The starting design is a 69-residue minibinder modelled against YajD, a putative bacterial HNH nuclease. Its first and third helices lie against a helix of the target and a nearby loop. All structures and outcomes here are computed, and none has been confirmed by experiment.

Target sequence: MAKYCRQEGCRSLIEKGQYCEDHKRKHKVAKRYYSKNKSFYKTNEWKSVADFIRYRDGYKCTVCGKPVFGRDSQVDHIKPIWLNPNLRLDVNNLRLVCSMCHPKVEYRPLNQNELNLKKNYDPSEYF

Starting design: QNPFANLPPPAPRDPEANRRFVELASRSQREGRPITEAQVDRIVDRHGGSAMFRRTLRMFAPVFARLAQ

Computed backbone of the complex, before any changes:
């Protein structure tokens, strides 16, 4: 029935969700920086296609051209998953980028339609 | 010394071979049918490539049908 808020040291009782109202706001902000697609990136399908993209793009960043390795080797969705979930594994929607270029190509203002799509995006419908 | 000894070697520098294989991969994803060895062999025979290049493309060839949907 009632349960404690999951925040370390919080003793608030709640009926639903994971956090009390005070800590829900804090975790909502942190969750906005979290990918809703965490489980997708663990799949063997993603790992296989990402390895192909690294090979296809010659292990070089497609934006700046530098060789990329390890954690610097990142596979970018040209159209983000929340915008086009069906393209999440499409080889024509993927490119190899370095850690410096990834935020540059990912960050842009969103129009209202895109904000609505992103807000309403539910990854459990797709994977 | 190659620091990437545990990774597949990079693709050869023939951009047309890469473009052709990507076209096959895209079709394979859409149709749910794997790229065949004959299709890989045609790319390698037409555009040149090492035995390692052929082996690498053959390694990726079945991946894309599994990614359909």

Binder F21, V22, F60 and F64 surround target F52. Binder T56 and F60 rest against target Y55, while binder L67 covers target E45, V49 and L89. Binder S26 hydrogen-bonds to target N92, and binder Q29 to the backbone of target L89 and V91. In the binder's N-terminal loop, F4 leans on target F69.

Each variant makes one or more swaps in the template, the best binder so far, which at first is the starting design.

## Variant 1: F4->W, P9->I, F60->L

With F4->W, P9->I and F60->L, predicted affinity for the target worsens greatly. The binder has no reliable placement, so its new contacts cannot be read. In the template, F60 spans target D51, F52 and Y55, a surface that leucine may cover less well. However, F4 also has a contact to lose and P9 grazes target Y55 and Y59, so no single swap can be blamed.

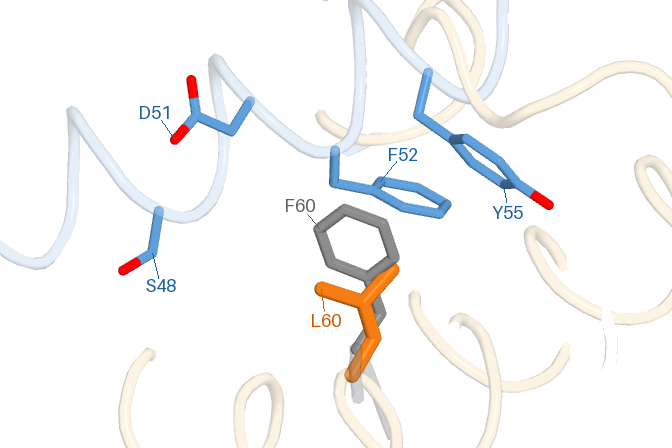
Binder F60->L overlaid on the template's pose, with the old side chain gray, the new one orange, and target S48, D51, F52 and Y55 blue. Each close-up shows one of several predicted models, with close polar atoms joined by dashes; the text counts only contacts that most of the models share.

## Variant 2: F64->R

The F64->R variant is predicted to bind far less tightly than the template. F64 sits against target F52 and V91, and with arginine there the binder's position becomes uncertain. A likely reason is the cost of burying a charge between nonpolar side chains.

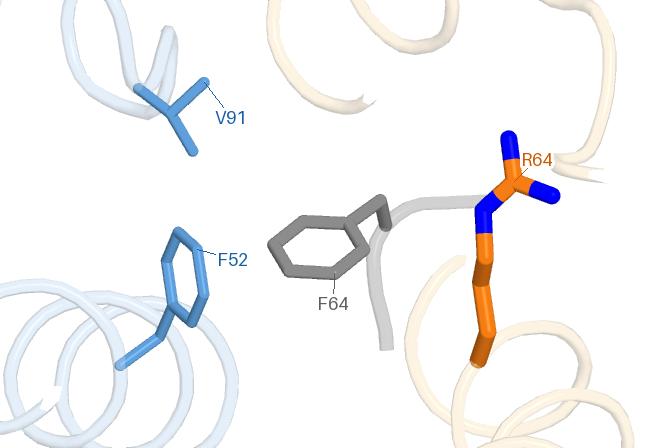
Binder F64->R overlaid on the template's pose, beside target F52 and V91.

## Variant 3: R66->G

Predicted affinity for the R66->G variant goes down. R66 only brushes target E45 and S48, and glycine keeps no steady contact. The swap may remove a loose attraction to the acidic E45, and glycine's flexibility may also unsettle helix 3.

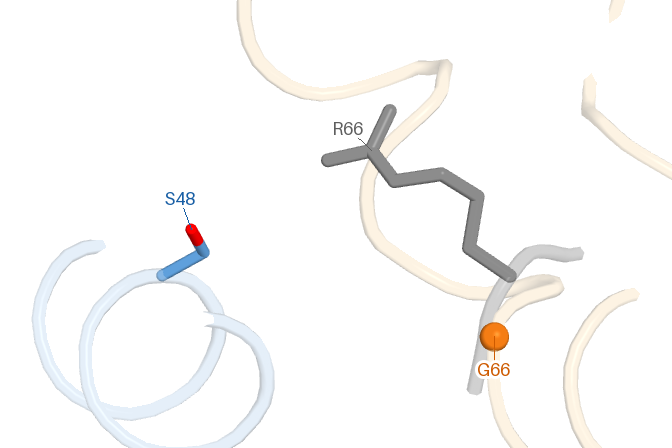
Binder R66->G near target S48.

## Variant 4: A11->L, A68->L

Once A11->L and A68->L are introduced, the modelled interaction weakens sharply, leaving no trustworthy arrangement of the two chains. Both alanines lie in loops, where A11 skims target Y55 and A68 has no regular partner. Such sparse contacts do not explain so large a loss.

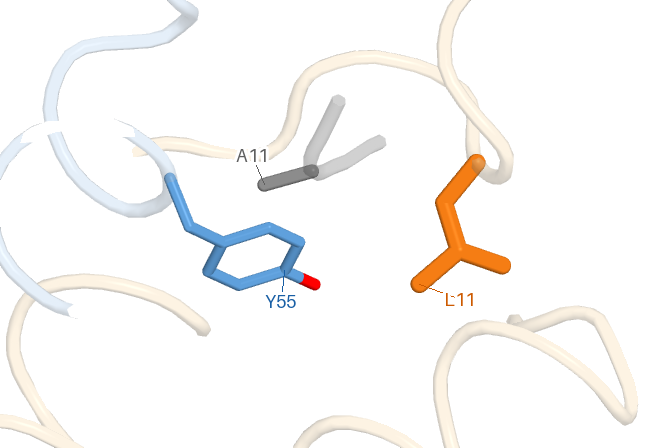
Binder A11->L overlaid on the template's pose, near target Y55.

## Variant 5: F60->W

With F60->W, computed affinity worsens greatly, and the binding geometry becomes unreliable. This swap isolates position 60 and shows that being aromatic is not enough. Tryptophan's double ring is probably too bulky for the space that phenylalanine fills against target D51, F52 and Y55.

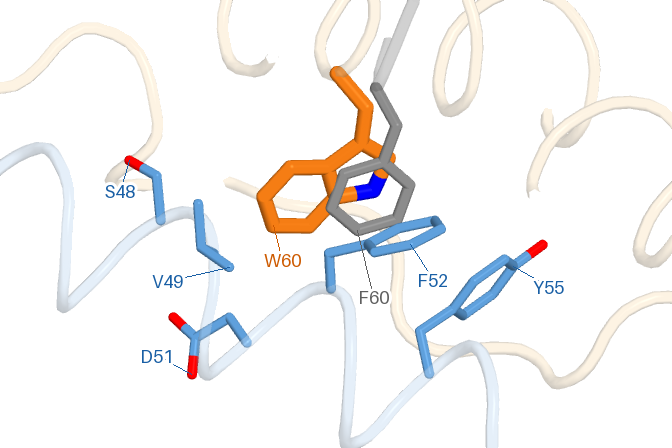
Binder F60->W with target S48, V49, D51, F52 and Y55.

## Variant 6: Q29->M

The Q29->M variant is expected to bind much less tightly than the template. Glutamine's amide hydrogen-bonds to the backbone of target L89 and V91. Methionine has similar reach but cannot replace those bonds, which may be why the variant finds no convincing position on the target.

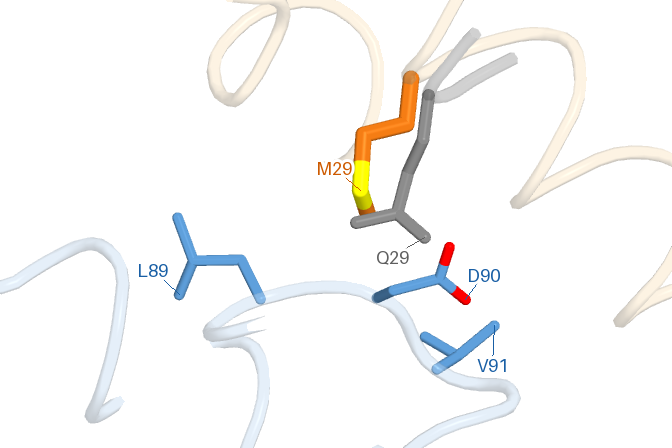
Binder Q29->M with target L89, D90 and V91.

## Variant 7: F21->I

Predicted affinity for the F21->I variant falls steeply. F21 belongs to the cluster around target F52, and without it the complex is poorly defined. Isoleucine is still hydrophobic, but its shorter, branched side chain probably cannot reproduce the contact between rings.

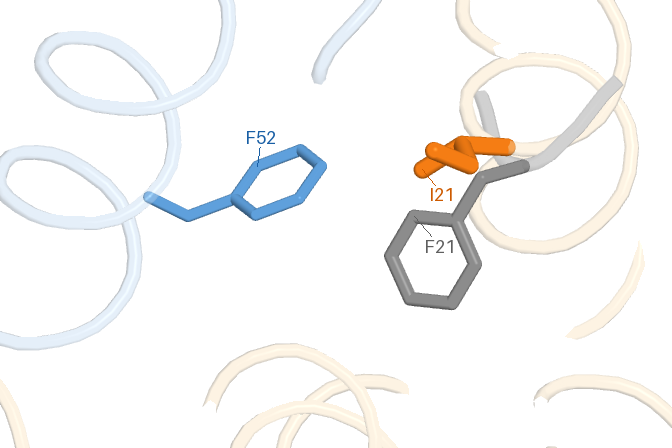
Binder F21->I beside target F52.

## Variant 8: T56->M

Once T56->M is introduced, the predicted interaction weakens. Both threonine and methionine lie against target Y55, so the contacts alone do not explain the difference. The longer, more flexible side chain may cost more to hold in place while gaining no new partner.

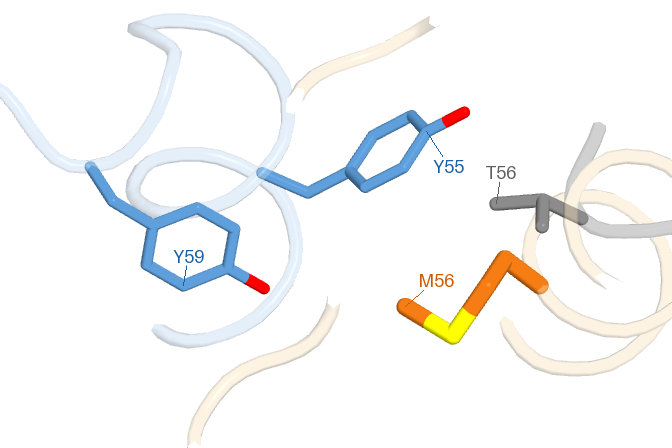
Binder T56->M with target Y55 and Y59.

## Variant 9: L7->M, F53->Y, F64->I

With L7->M, F53->Y and F64->I, modelled affinity worsens greatly, and no dependable docking emerges. In the template, L7 lightly touches target Y59, and F53 does the same with target Y55. Losing the F64 ring from target F52 and V91 is the likeliest cause, although the swaps are not tested apart.

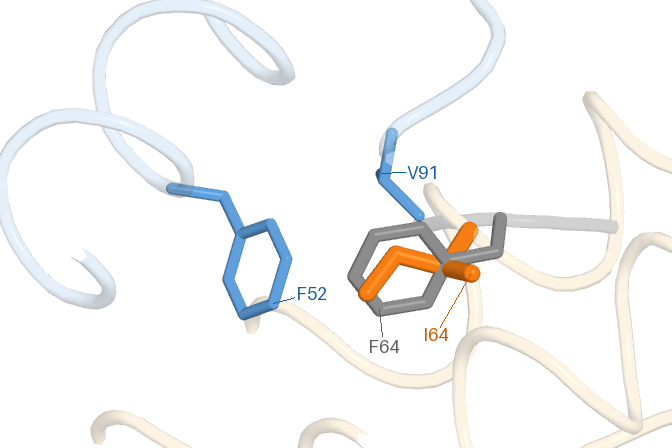
Binder F64->I with target F52 and V91.

## Variant 10: S26->Y, Q69->Y

The variant carrying S26->Y and Q69->Y is predicted to bind far less tightly than the template, and its placement is doubtful. The small S26 hydrogen-bonds to target N92, whereas tyrosine would hold its hydroxyl much farther out and could crowd that loop. Binder Q69 merely grazes target R88, but its swap may contribute too.

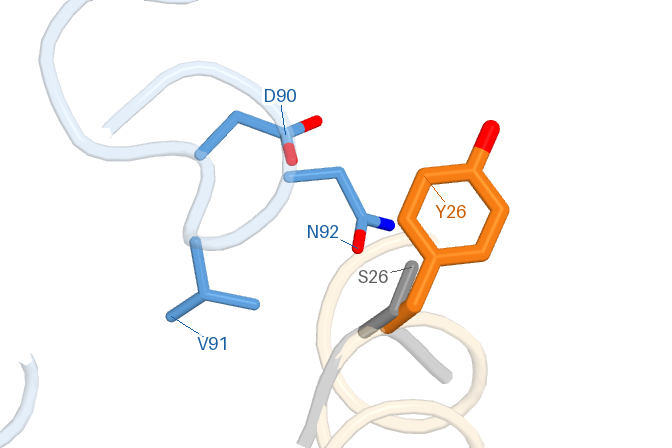
Binder S26->Y overlaid on the template's pose, with target D90, V91 and N92.

## Variant 11: F60->V, L67->K

Predicted affinity for the variant with F60->V and L67->K drops sharply, with no clear binding mode. Valine offers much less surface to target D51, F52 and Y55. Lysine could in principle pair with target E45, but it also brings a charge to where L67 meets target V49 and L89. Either swap could be harmful.

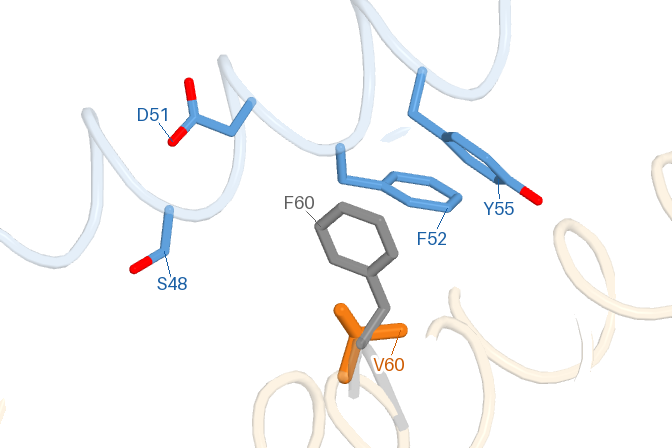
Binder F60->V overlaid on the template's pose, with target S48, D51, F52 and Y55.

## Variant 12: F4->V, T56->N, F60->Y

Once F4->V, T56->N and F60->Y are introduced, the computed interaction weakens greatly, and the new contacts cannot be trusted. The swaps remove the ring that meets target F69 and alter both main partners of target Y55. An added hydroxyl at position 60 may be hard to accommodate, but its effect is not isolated.

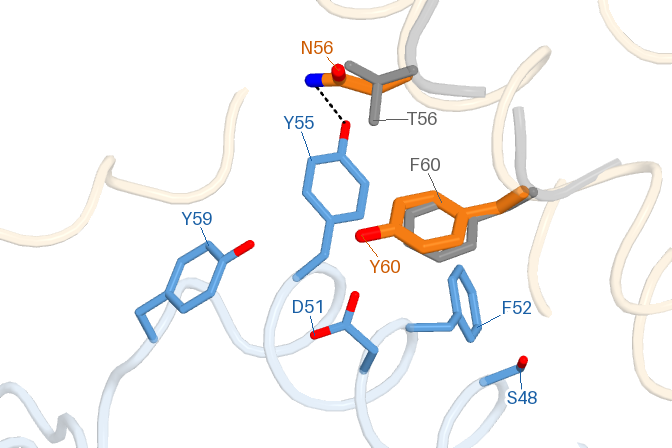
Binder F60->Y and T56->N with target S48, D51, F52, Y55 and Y59.

## Variant 13: L7->F, F21->Y, F64->Y

With L7->F, F21->Y and F64->Y, predicted affinity worsens greatly, and the binder cannot be placed with certainty. L7 is peripheral, near target Y59, while F21 and F64 both press against target F52. Burying hydroxyls there without hydrogen-bond partners is a plausible penalty. The starting design remains the template.

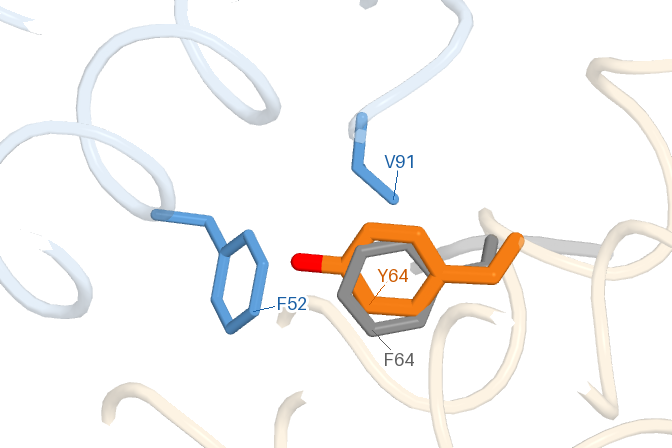
Binder F64->Y with target F52 and V91.

## Variant 14: R13->W, Q69->H

The variant carrying R13->W and Q69->H is predicted to bind more tightly than the template. R13 has no steady contact, whereas W13 settles against target Y55. At the binder's C-terminus, H69 gives up glutamine's faint contact with target R88. The added aromatic contact could account for the gain, though neither swap is tested alone. Both enter the template.

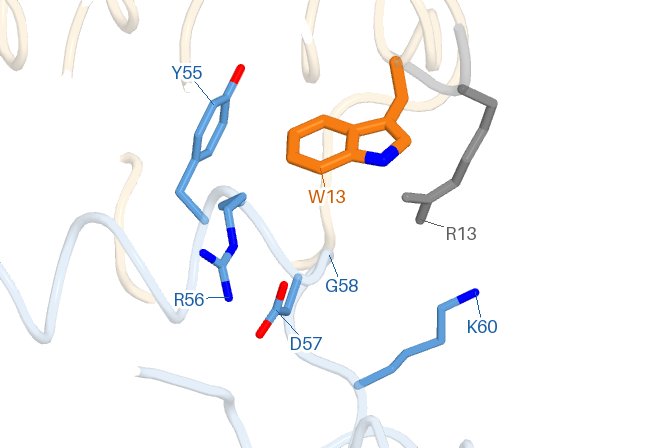
Binder R13->W with target Y55, R56, D57, G58 and K60.

## Variant 15: A5->L

Predicted affinity for the A5->L variant goes up. Alanine makes no consistent contact, while leucine just reaches target F69. A little more hydrophobic surface may help seat the binder's N-terminal loop, although so light a touch is only a partial explanation. L5 joins W13 and H69 in the template.

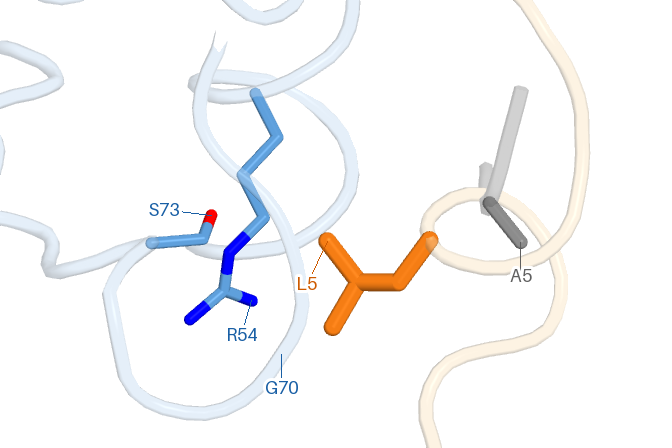
Binder A5->L with target R54, G70 and S73.

## Variant 16: W13->R, T56->D, V63->M

Once W13->R, T56->D and V63->M are introduced, the modelled interaction strengthens. In the current template, W13 only brushes target R56. The restored arginine lies along target Y55 and hydrogen-bonds to its backbone. Binder D56 keeps threonine's contact with Y55 and adds a hydrogen bond to it.

Where V63 skims target S48, the longer M63 fits against both S48 and F52 of the target. Elsewhere, binder L67 loses its contact with target L89. The new bonds and fuller coverage of F52 plausibly outweigh that loss, but the credit cannot be divided among the swaps. All three are kept.

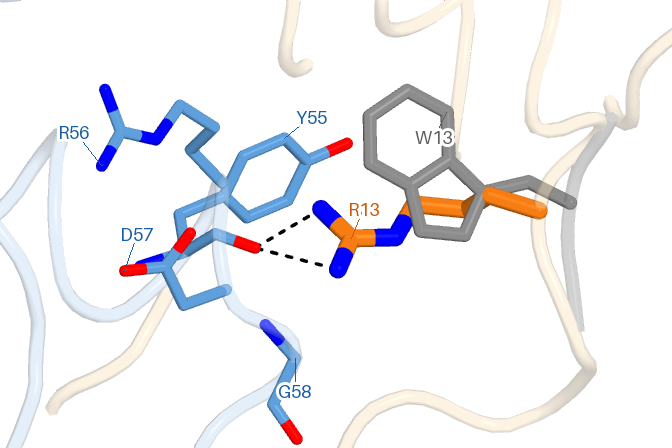
Binder W13->R with target Y55, R56, D57 and G58.

## What the target asks of a binder

Variant 16 is the best design overall. It is predicted to bind far better than the start, with a confidently modelled interface. Its net changes are A5->L, T56->D, V63->M and Q69->H.

Final design: QNPFLNLPPPAPRDPEANRRFVELASRSQREGRPITEAQVDRIVDRHGGSAMFRRDLRMFAPMFARLAH

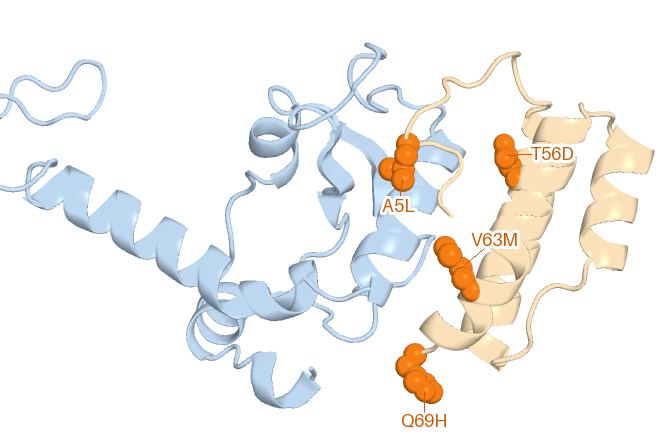
The whole final complex, with the target pale blue, the binder pale orange, and side chains that differ from the start as orange spheres.

The predictions favor a closely fitted hydrophobic cluster around target F52, with phenylalanine at binder positions 21, 60 and 64. Every variant that replaces one of these rings fares far worse, even when the replacement is aromatic. In the best design, M63 extends the cluster, flanked by V22 against target R56 and L67 against target E45 and V49.

Around this core, the predictions favor polar side chains of suitable reach. Glutamine at binder position 29 serves the backbone of target L89 and V91, and serine at 26 appears to suit target N92. Binder R13 and D56 both hydrogen-bond to target Y55, though their support comes from a combined variant. Unchanged binder residues also find new partners in the final model: N2 bonds to target D51, N18 bonds to the backbone of target R56, and F4 now rests on target Y55 and Y59.

The predictions argue against resizing the core rings or making them more polar, removing the amide at 29, and placing methionine at 56 or glycine at 66. Added bulk in the loops has mixed results and needs judging site by site. Overall, they favor keeping the phenylalanine core and its neighboring hydrogen bonds intact while building contacts at the rim, particularly toward target Y55 and S48.